# Reviewing a nanobody against a haemolysin activator HlyB domain protein

The starting design is a 117-residue nanobody that lies across several strands and neighbouring loops of its target, the haemolysin activator HlyB C-terminal domain-containing protein of Simonsiella muelleri. All structures are predictions, and every judgement of binding is computed from them, with nothing measured.

Target sequence: MKTERVISRGQKHITYAHLGVDYLNILSEFGGSKIDMQSPKLGVVQTGLSHSQTLDSGIWISGFTVERGTGLFGAKDLDTSPFSSHFTNFLANTSLAQYRRKGNWIIRNQHTLAAQHSDDDLYSTKQISITDRNSVRGFNQYSLNGNTGIYAQNTLFAKKYLPNQFSIEPYIGIDGGWVKDEGWQRAFGGAVGLNVAYGNHWQMGVESAYGFAFSKNSDKIRQRQITASLRMMF

Starting nanobody: QVQLVESGGGLVQAGGSLRLSCAASGIDVLLNDMAWYRQDPGKQRALVARIFVAGFTDYDDSVKGRFTISRDNAKNTVHLQMNSLKPEDTAVYYCNARDEETGQNYWGQGTQVTVSS

This is the structural model for those sequences.
């Protein structure tokens, strides 16, 4: 459940305040038995601000959220788990998109940055991950998570509207991230991709991404991920 | 719930002007691409004008120099100023918004523009 309210609006900006309450009840099992340290019950209260600002040829969006794990909805610490259902978590994000027209193309450079900090031992569902599609691209079987971390994703898109309601949008990007998990771990990634859309009926995407990470023992990890997506509007 | 409500259509003599308005709720016109489309009977909707998040505009060739799309973020509204109207501009005009987060398109109910000779 989440509520947002406009607290300021002008010709070039909008600022929202938000308040939310979430309940998470996740059951993990091994051999048909519950695994308590991986089966959290979490009652989470969230509050924060988001600000959107237009620039001459772009848009800047930033947000800051405080999450508080509480005893709501029967959430409580488990004796068998080192993780806490009572926690404080700080989240920040910002993004910048800049646009240029070049002939029949609209070029967009998109930069996103997200950070999280907590002094508490968070369940994995509340940890920041730097090895997923919205952070450092290119990983499919390697995960870097922690209570504290930061990542950036940087993508250059070129979009062209074609006849008969088609559009194409090739892109290329580079990503980086750092997360604390018994020491600082880092990952880097890159991607190339293509989005294709037809009117209001469907959109498709194909992406090839490479990820490169350093483990705790200085082992080097490389992965490649090829992703295809289809979204249909009926 | 996203809603787009068009207004400002009507009957006008050739050479006249109309100003269409699209009031948005549940979606921010500042943060999303907005457009006006027209529909002739028995045909698919065709783009008339688009304003991108960054403020760039595109127009169908048949309306360049005569129509102007603009946004008023304080009122969460998009406008189409239609000048030097011709009988061939007669159509139902629809407001369109594309939600950048979901990729979903939203449409208004349409407003009739009729240009008499």
């Amino acid at each position: 459940m989440k509520t947002e309210r406009v607290i300021s609006r002008g010709q070039k900006h909008i600022t929202y305040a938000h308040l939310g309450v979430d309940y998470l009840n996740i059951l993990s099992e091994f051999g048909g038995s519950k695994i308590d340290m991986q089966s959290p019950k979490l009652g989470v209260v969230q509050t924060g601000l988001s600000h959107s600002q237009t620039l001459d040829s772009g848009i800047w969006i930033s947000g800051f959220t405080v999450e508080r794990g509480t005893g709501l909805f029967g959430a409580k610490d488990l004796d068998t788990s080192p993780f806490s259902s009572h926690f404080t978590n700080f989240l920040a994000n910002t993004s910048l998109a800049q646009y240029r027209r070049k002939g029949n193309w609209i070029i967009r450079n998109q930069h996103t940055l997200a950070a999280q900090h907590s002094d508490d031992d968070l369940y994995s569902t509340k940890q920041i991950s730097i090895t997923d599609r919205n952070s450092v691209r290119g990983f499919n079987q390697y995960s870097l998570n922690g209570n504290t971390g930061i990542y950036a994703q940087n993508t250059l898109f070129a979009k062209k509207y074609l006849p008969n309601q088609f559009s194409i949008e090739p892109y290329i990007g580079i990503d980086g991230g750092w997360v604390k998990d018994e020491g600082w771990q880092r990952a880097f990634g890159g991607a190339v991709g293509l989005n294709v859309a037809y009117g209001n009926h469907w959109q498709m995407g194909v992406e090839s991404a490479y990820g490169f990470a350093f483990s705790k023992n200085s082992d080097k990890i490389r992965q490649r991920q090829i992703t295809a997506s289809l979204r249909m509007m009926f | 719930q996203v809603q787009l409500v068009e207004s400002g259509g009507g009957l006008v003599q050739a050479g006249g002007s109309l100003r269409l308005s699209c009031a948005a709720s549940g979606i921010d016109v500042l943060l999303n691409d907005m457009a006006w489309y027209r529909q002739d009977p028995g045909k698919q909707r065709a783009l008339v004008a688009r304003i991108f998040v960054a403020g760039f505009t595109d127009y169908d060739d048949s309306v360049k120099g005569r129509f102007t799309i603009s946004r008023d973020n304080a009122k969460n509204t998009v406008h189409l100023q239609m000048n030097s109207l011709k009988p061939e501009d007669t159509a139902v005009y629809y407001c369109n918004a594309r939600d950048e987060e979901t990729g979903q398109n939203y449409w208004g109910q349409g407003t009739q523009v009729t240009v008499s000779s």

Residues are numbered sequentially along each chain, not by an antibody convention. In CDR1, Asp28 forms a salt bridge with target Arg9, while Leu30 and Leu31 rest on a patch that includes target Ile14 and Ile59. In CDR2, Ala54 and Phe56 lie against target Tyr99, and Asp58 pairs with target Arg101. CDR3 reaches target Asn200, Gln203 and Arg231, and framework residues Asp72 and Asn73 hydrogen-bond to target Gln11.

Each candidate is built on the incumbent, the best design so far, and compared with it. All substitutions are in the nanobody.

## 1. Position 52

Changing phenylalanine 52 to histidine in CDR2 is expected to enhance affinity greatly. The phenyl ring lies against target Ile106 and Tyr161, whereas the smaller, more polar imidazole meets Tyr99. The nanobody's Phe56 also gains contact with target Arg101, and its Asn76 with target Arg9. These wider changes suggest that histidine lets the whole binder settle more closely. This candidate becomes the incumbent.

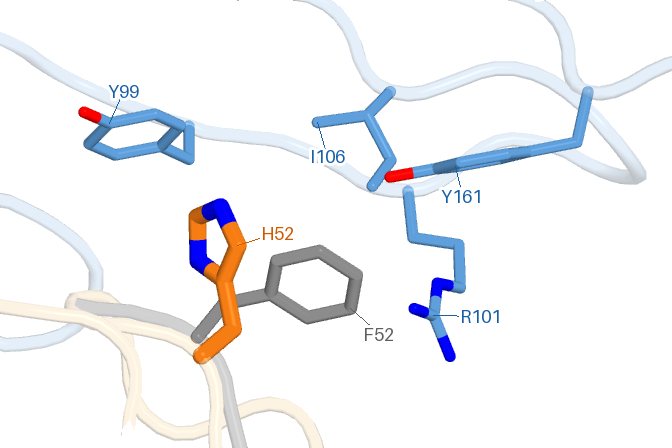
Phenylalanine 52 to histidine, with the old side chain in gray, the new one in orange, and target Tyr99, Arg101, Ile106 and Tyr161 in blue. Throughout, dashed lines are the polar contacts of just the one model drawn; a bond that most other predictions lack is treated as absent in the text.

## 2. Positions 30 and 57

Leucine 30 to phenylalanine in CDR1, with threonine 57 to serine in CDR2, is predicted to be severely damaging. Phe30 keeps leucine's contacts with target Lys12, His13, Ile14, Ser52 and Thr54 and adds Gln53. However, the binder's Leu31 leaves target Ser52, and Asn73 loses its backbone hydrogen bond to target Gln11. Position 57 only grazes target Arg101 in either form. A rigid ring displacing its neighbours is a plausible cause, though neither substitution is tested alone. Both are dropped.

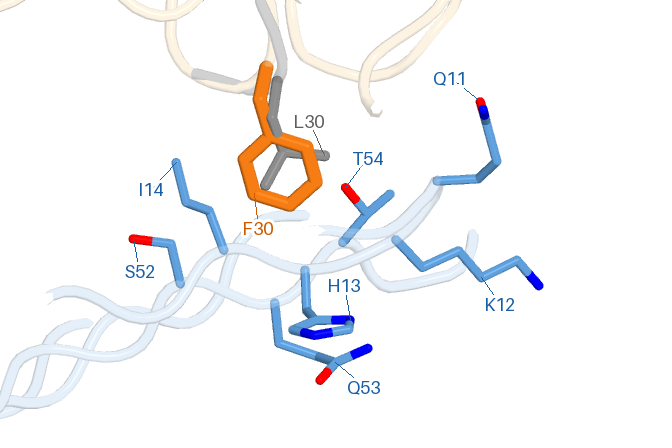
Leucine 30 to phenylalanine, with target residues including Lys12, His13, Ile14, Ser52, Gln53 and Thr54.

## 3. Positions 28 and 30

Two CDR1 substitutions, aspartate 28 to asparagine and leucine 30 to isoleucine, are predicted to be tolerated together. Asn28 replaces the salt bridge to target Arg9 with a hydrogen bond and still bonds to Tyr16. Of leucine's partners on the target, Ile30 retains only Ile14. Apparently neither the charge at 28 nor broad packing at 30 is essential, but with no gain the incumbent stays.

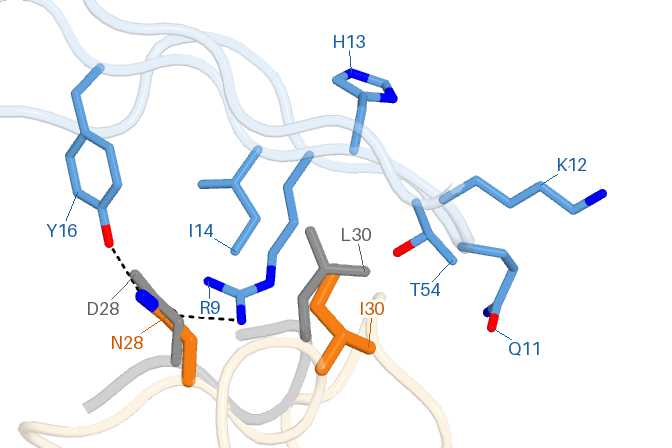
Aspartate 28 to asparagine and leucine 30 to isoleucine, with target residues including Arg9, His13, Ile14 and Tyr16.

## 4. Positions 58 and 101

Aspartate 58 to glutamate in CDR2, combined with glutamate 101 to arginine in CDR3, is expected to reduce affinity. Glu58 keeps the negative charge but loses the salt bridge to target Arg101 and finds no stable partner. Binder position 101 merely brushes target Arg231 before and after. The longer acid may be poorly placed for pairing, although the charge reversal could also contribute. Neither is kept.

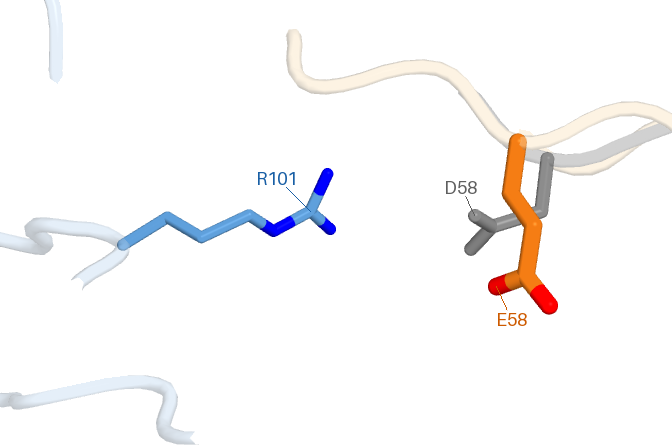
Aspartate 58 to glutamate, shown with target Arg101.

## 5. Positions 103 and 105

In CDR3, glycine 103 to arginine plus asparagine 105 to aspartate leaves predicted affinity about level. Glycine scarcely reaches the target, while arginine lies against Met233 and hydrogen-bonds to Gln203, at the price of bringing positive charge near Lys159. Asp105 hydrogen-bonds to target Asn200, which the asparagine simply rests against. Repulsion may cancel the new contacts. The incumbent stands.

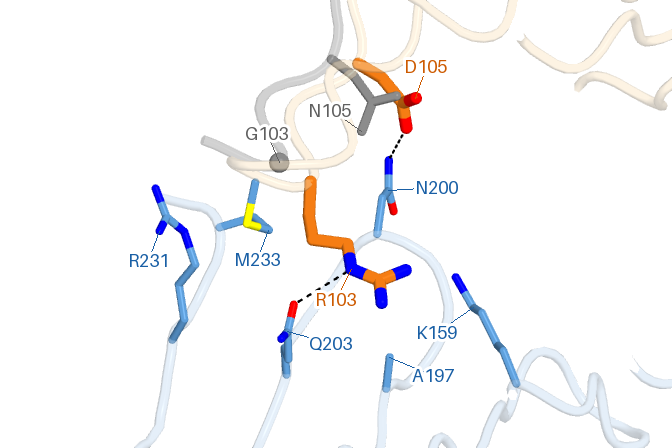
Glycine 103 to arginine and asparagine 105 to aspartate, with target residues including Lys159, Asn200, Gln203 and Met233.

## 6. Position 54

Alanine 54 to proline, in CDR2, is predicted to be damaging. Alanine touches target Ser57 and Tyr99, but proline keeps only Tyr99, and the binder's His52 loses its own contact with that ring. Proline restricts the backbone and removes an amide hydrogen, which probably disturbs the loop's fit. Alanine is retained.

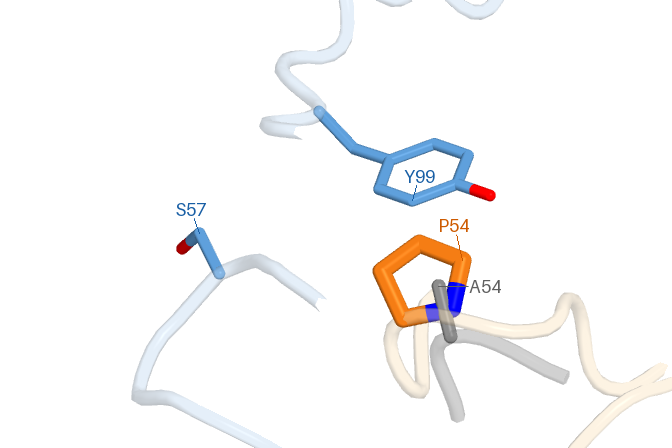
Alanine 54 to proline, shown with target Ser57 and Tyr99.

## 7. Position 31

Replacing leucine 31 with aspartate in CDR1 is predicted to be tolerated. The acid stays against target Ile59 but leaves Ser52, and the binder's Leu30 shifts from target Ile14 to Ile59. In CDR3, Glu100 gains a hydrogen bond to target Tyr99, while Arg98 comes near the like charge of target Lys159. Either these changes balance or leucine contributes little here. The substitution is not carried forward.

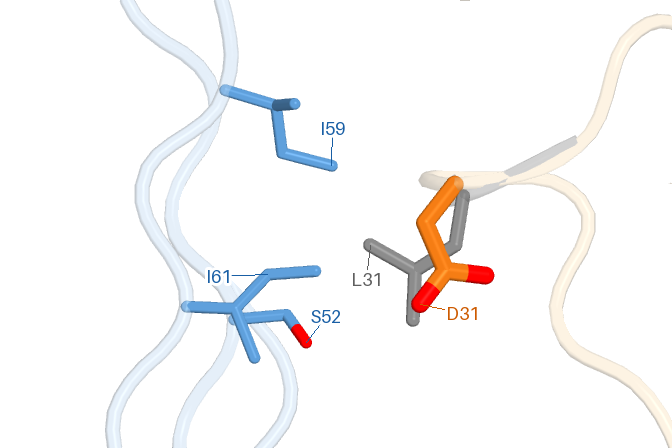
Leucine 31 to aspartate, shown with target Ser52, Ile59 and Ile61.

## 8. Position 58

On its own, aspartate 58 to asparagine in CDR2 is expected to reduce affinity. The amide is nearly the same size and still reaches target Arg101, but through a hydrogen bond instead of a salt bridge. This points to the charge itself being valuable, and the glutamate in candidate 4 hints that length matters too. Asp58 stays.

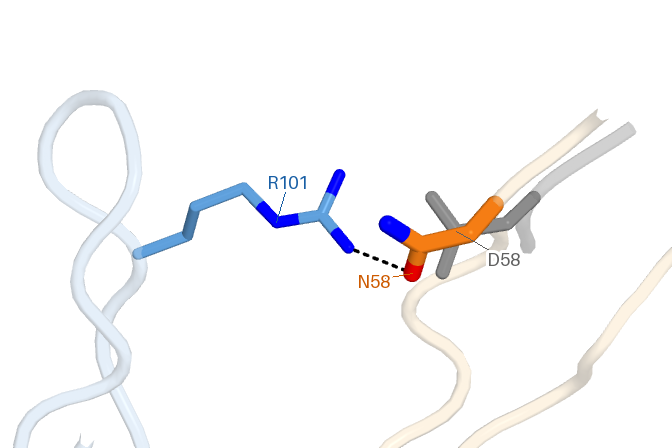
Aspartate 58 to asparagine, shown with target Arg101.

## 9. Position 28

A large loss of affinity is predicted for aspartate 28 to glycine in CDR1. Without a side chain, the position holds neither target Arg9 nor Tyr16. The binder's Leu30 also loses target Ile14, and its Asn76 loses Arg9. Since asparagine is tolerated in candidate 3, the likely requirement is a hydrogen-bonding side chain that anchors the loop, and glycine's flexibility may add to the cost. The incumbent is unchanged.

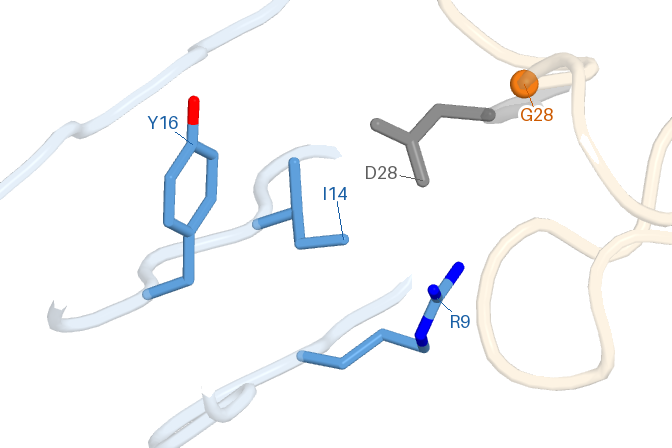
Aspartate 28 to glycine, shown with target Arg9, Ile14 and Tyr16.

## 10. Positions 31 and 103

Leucine 31 to methionine in CDR1 and glycine 103 to threonine in CDR3 are together predicted to be damaging. Met31 adds target Ile61 to leucine's contacts, and Thr103 forms hydrogen bonds to target Gln203 and Arg231. Framework Tyr37 also bonds to target Asn200, while the binder's Ala54 loses target Ser57. These mostly added contacts do not explain the decline, and neither substitution can be singled out. Both are discarded.

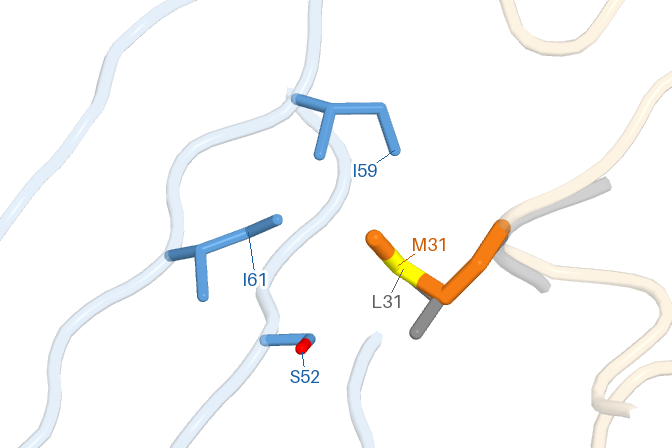
Leucine 31 to methionine, shown with target Ser52, Ile59 and Ile61.

## 11. Positions 30 and 32

Pairing leucine 30 to methionine with asparagine 32 to tyrosine, both in CDR1, is predicted to be advantageous. Met30 keeps only target His13 and Ser52, and position 32 has no lasting target contact in either form. The binder's Glu100 now lies against target Tyr99 and hydrogen-bonds to it, while Leu31 loses target Ser52 and Asn76 loses its hydrogen bond to target Arg9. The benefit may come indirectly through loop positioning, and cannot be assigned to either substitution. Both enter the new incumbent.

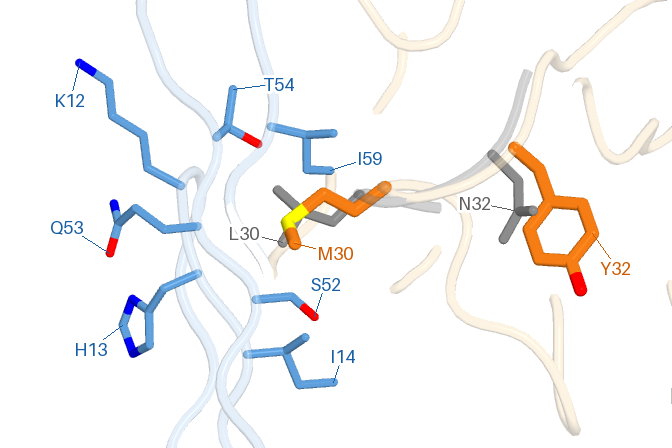
Leucine 30 to methionine and asparagine 32 to tyrosine, with target residues including His13, Ile14, Ser52 and Ile59.

## 12. Position 101

Glutamate 101 to glutamine in CDR3 makes little difference to predicted affinity. In the current incumbent, Glu101 forms a salt bridge with target Arg108. Glutamine rests against that arginine and hydrogen-bonds to target Gln110, while framework Trp107 gains contact with target Asn200. These contacts seem to compensate for the lost charge. Glutamate remains.

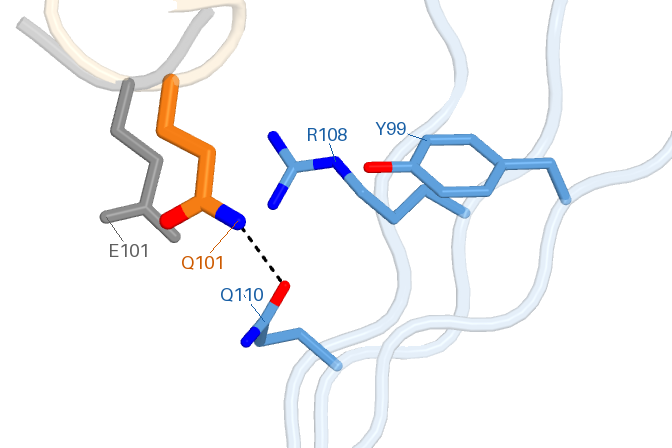
Glutamate 101 to glutamine, shown with target Tyr99, Arg108 and Gln110.

## 13. Position 103

Glycine 103 to alanine in CDR3 is predicted to be tolerated, without benefit. The methyl group turns glancing contact with target Gln203 and Met233 into packing, but presumably buries too little surface to matter. The incumbent keeps its glycine.

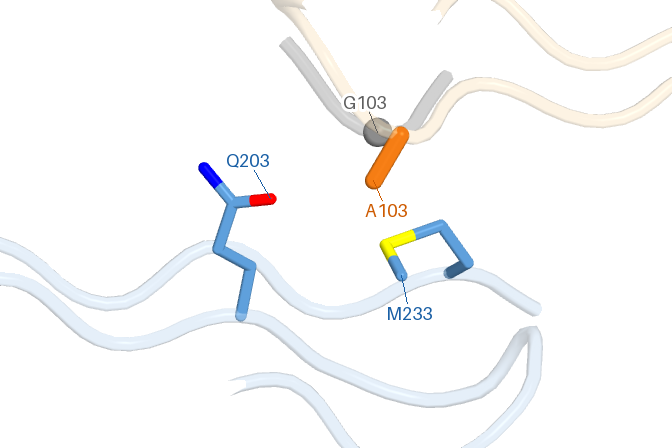
Glycine 103 to alanine, shown with target Gln203 and Met233.

## 14. Position 103

With glycine 103 to tyrosine in CDR3, affinity is expected to be enhanced. Where glycine hardly touches the target, tyrosine lies against Ala197 and Met233 and hydrogen-bonds to Lys159. Its neighbours engage too: Glu100 forms a salt bridge with target Lys159, the Glu101 backbone bonds to target Gln203, and Thr102 meets target Arg231. Tyrosine seems to offer more surface than alanine or threonine without arginine's positive charge. This candidate becomes the incumbent.

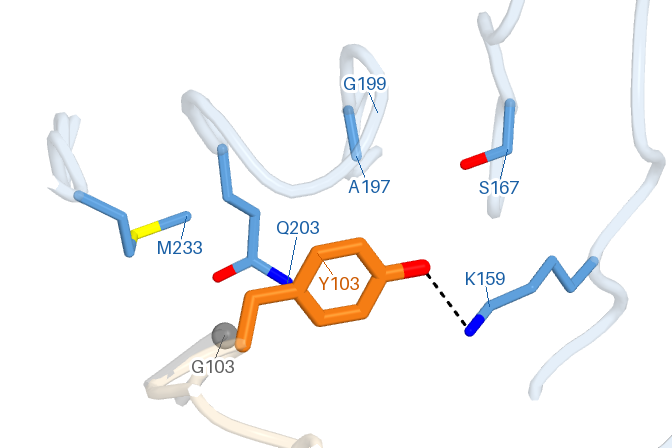
Glycine 103 to tyrosine, with target residues including Lys159, Ala197, Gln203 and Met233.

## The resulting design

Candidate 14 is the best overall, carrying Met30, Tyr32, His52 and Tyr103. Its interface is modelled with confidence, and it is predicted to bind far more strongly than the starting design.

Final nanobody: QVQLVESGGGLVQAGGSLRLSCAASGIDVMLYDMAWYRQDPGKQRALVARIHVAGFTDYDDSVKGRFTISRDNAKNTVHLQMNSLKPEDTAVYYCNARDEETYQNYWGQGTQVTVSS

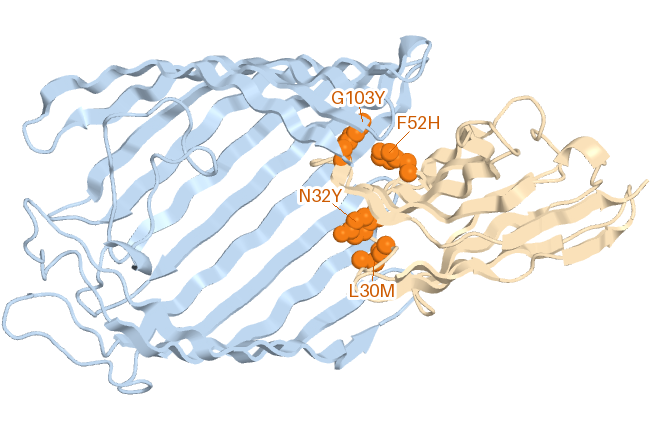
The whole final complex, with the target in pale blue, the nanobody in pale orange, and side chains that differ from the start as orange spheres.

## What the predictions favor

The predictions favor a short hydrogen-bonding side chain at binder position 28, facing target Arg9 and Tyr16, and aspartate at 58, facing target Arg101. Around target Tyr99 they favor histidine at 52 and alanine at 54, alongside the unvaried Phe56. At 103 they favor tyrosine, which covers target Ala197 and Met233 while bonding to Lys159. Met30 and Tyr32 are supported only as a pair, and positions 31 and 101 appear more forgiving.

The models argue against glycine at 28, proline at 54 and removing the charge at 58. Phenylalanine at 30, glutamate at 58, arginine at 101, methionine at 31 and threonine at 103 deserve caution, although each is tested only with a second substitution. Extra contacts alone do not reliably raise predicted affinity against this target, so check whether the neighbouring residues keep their hold.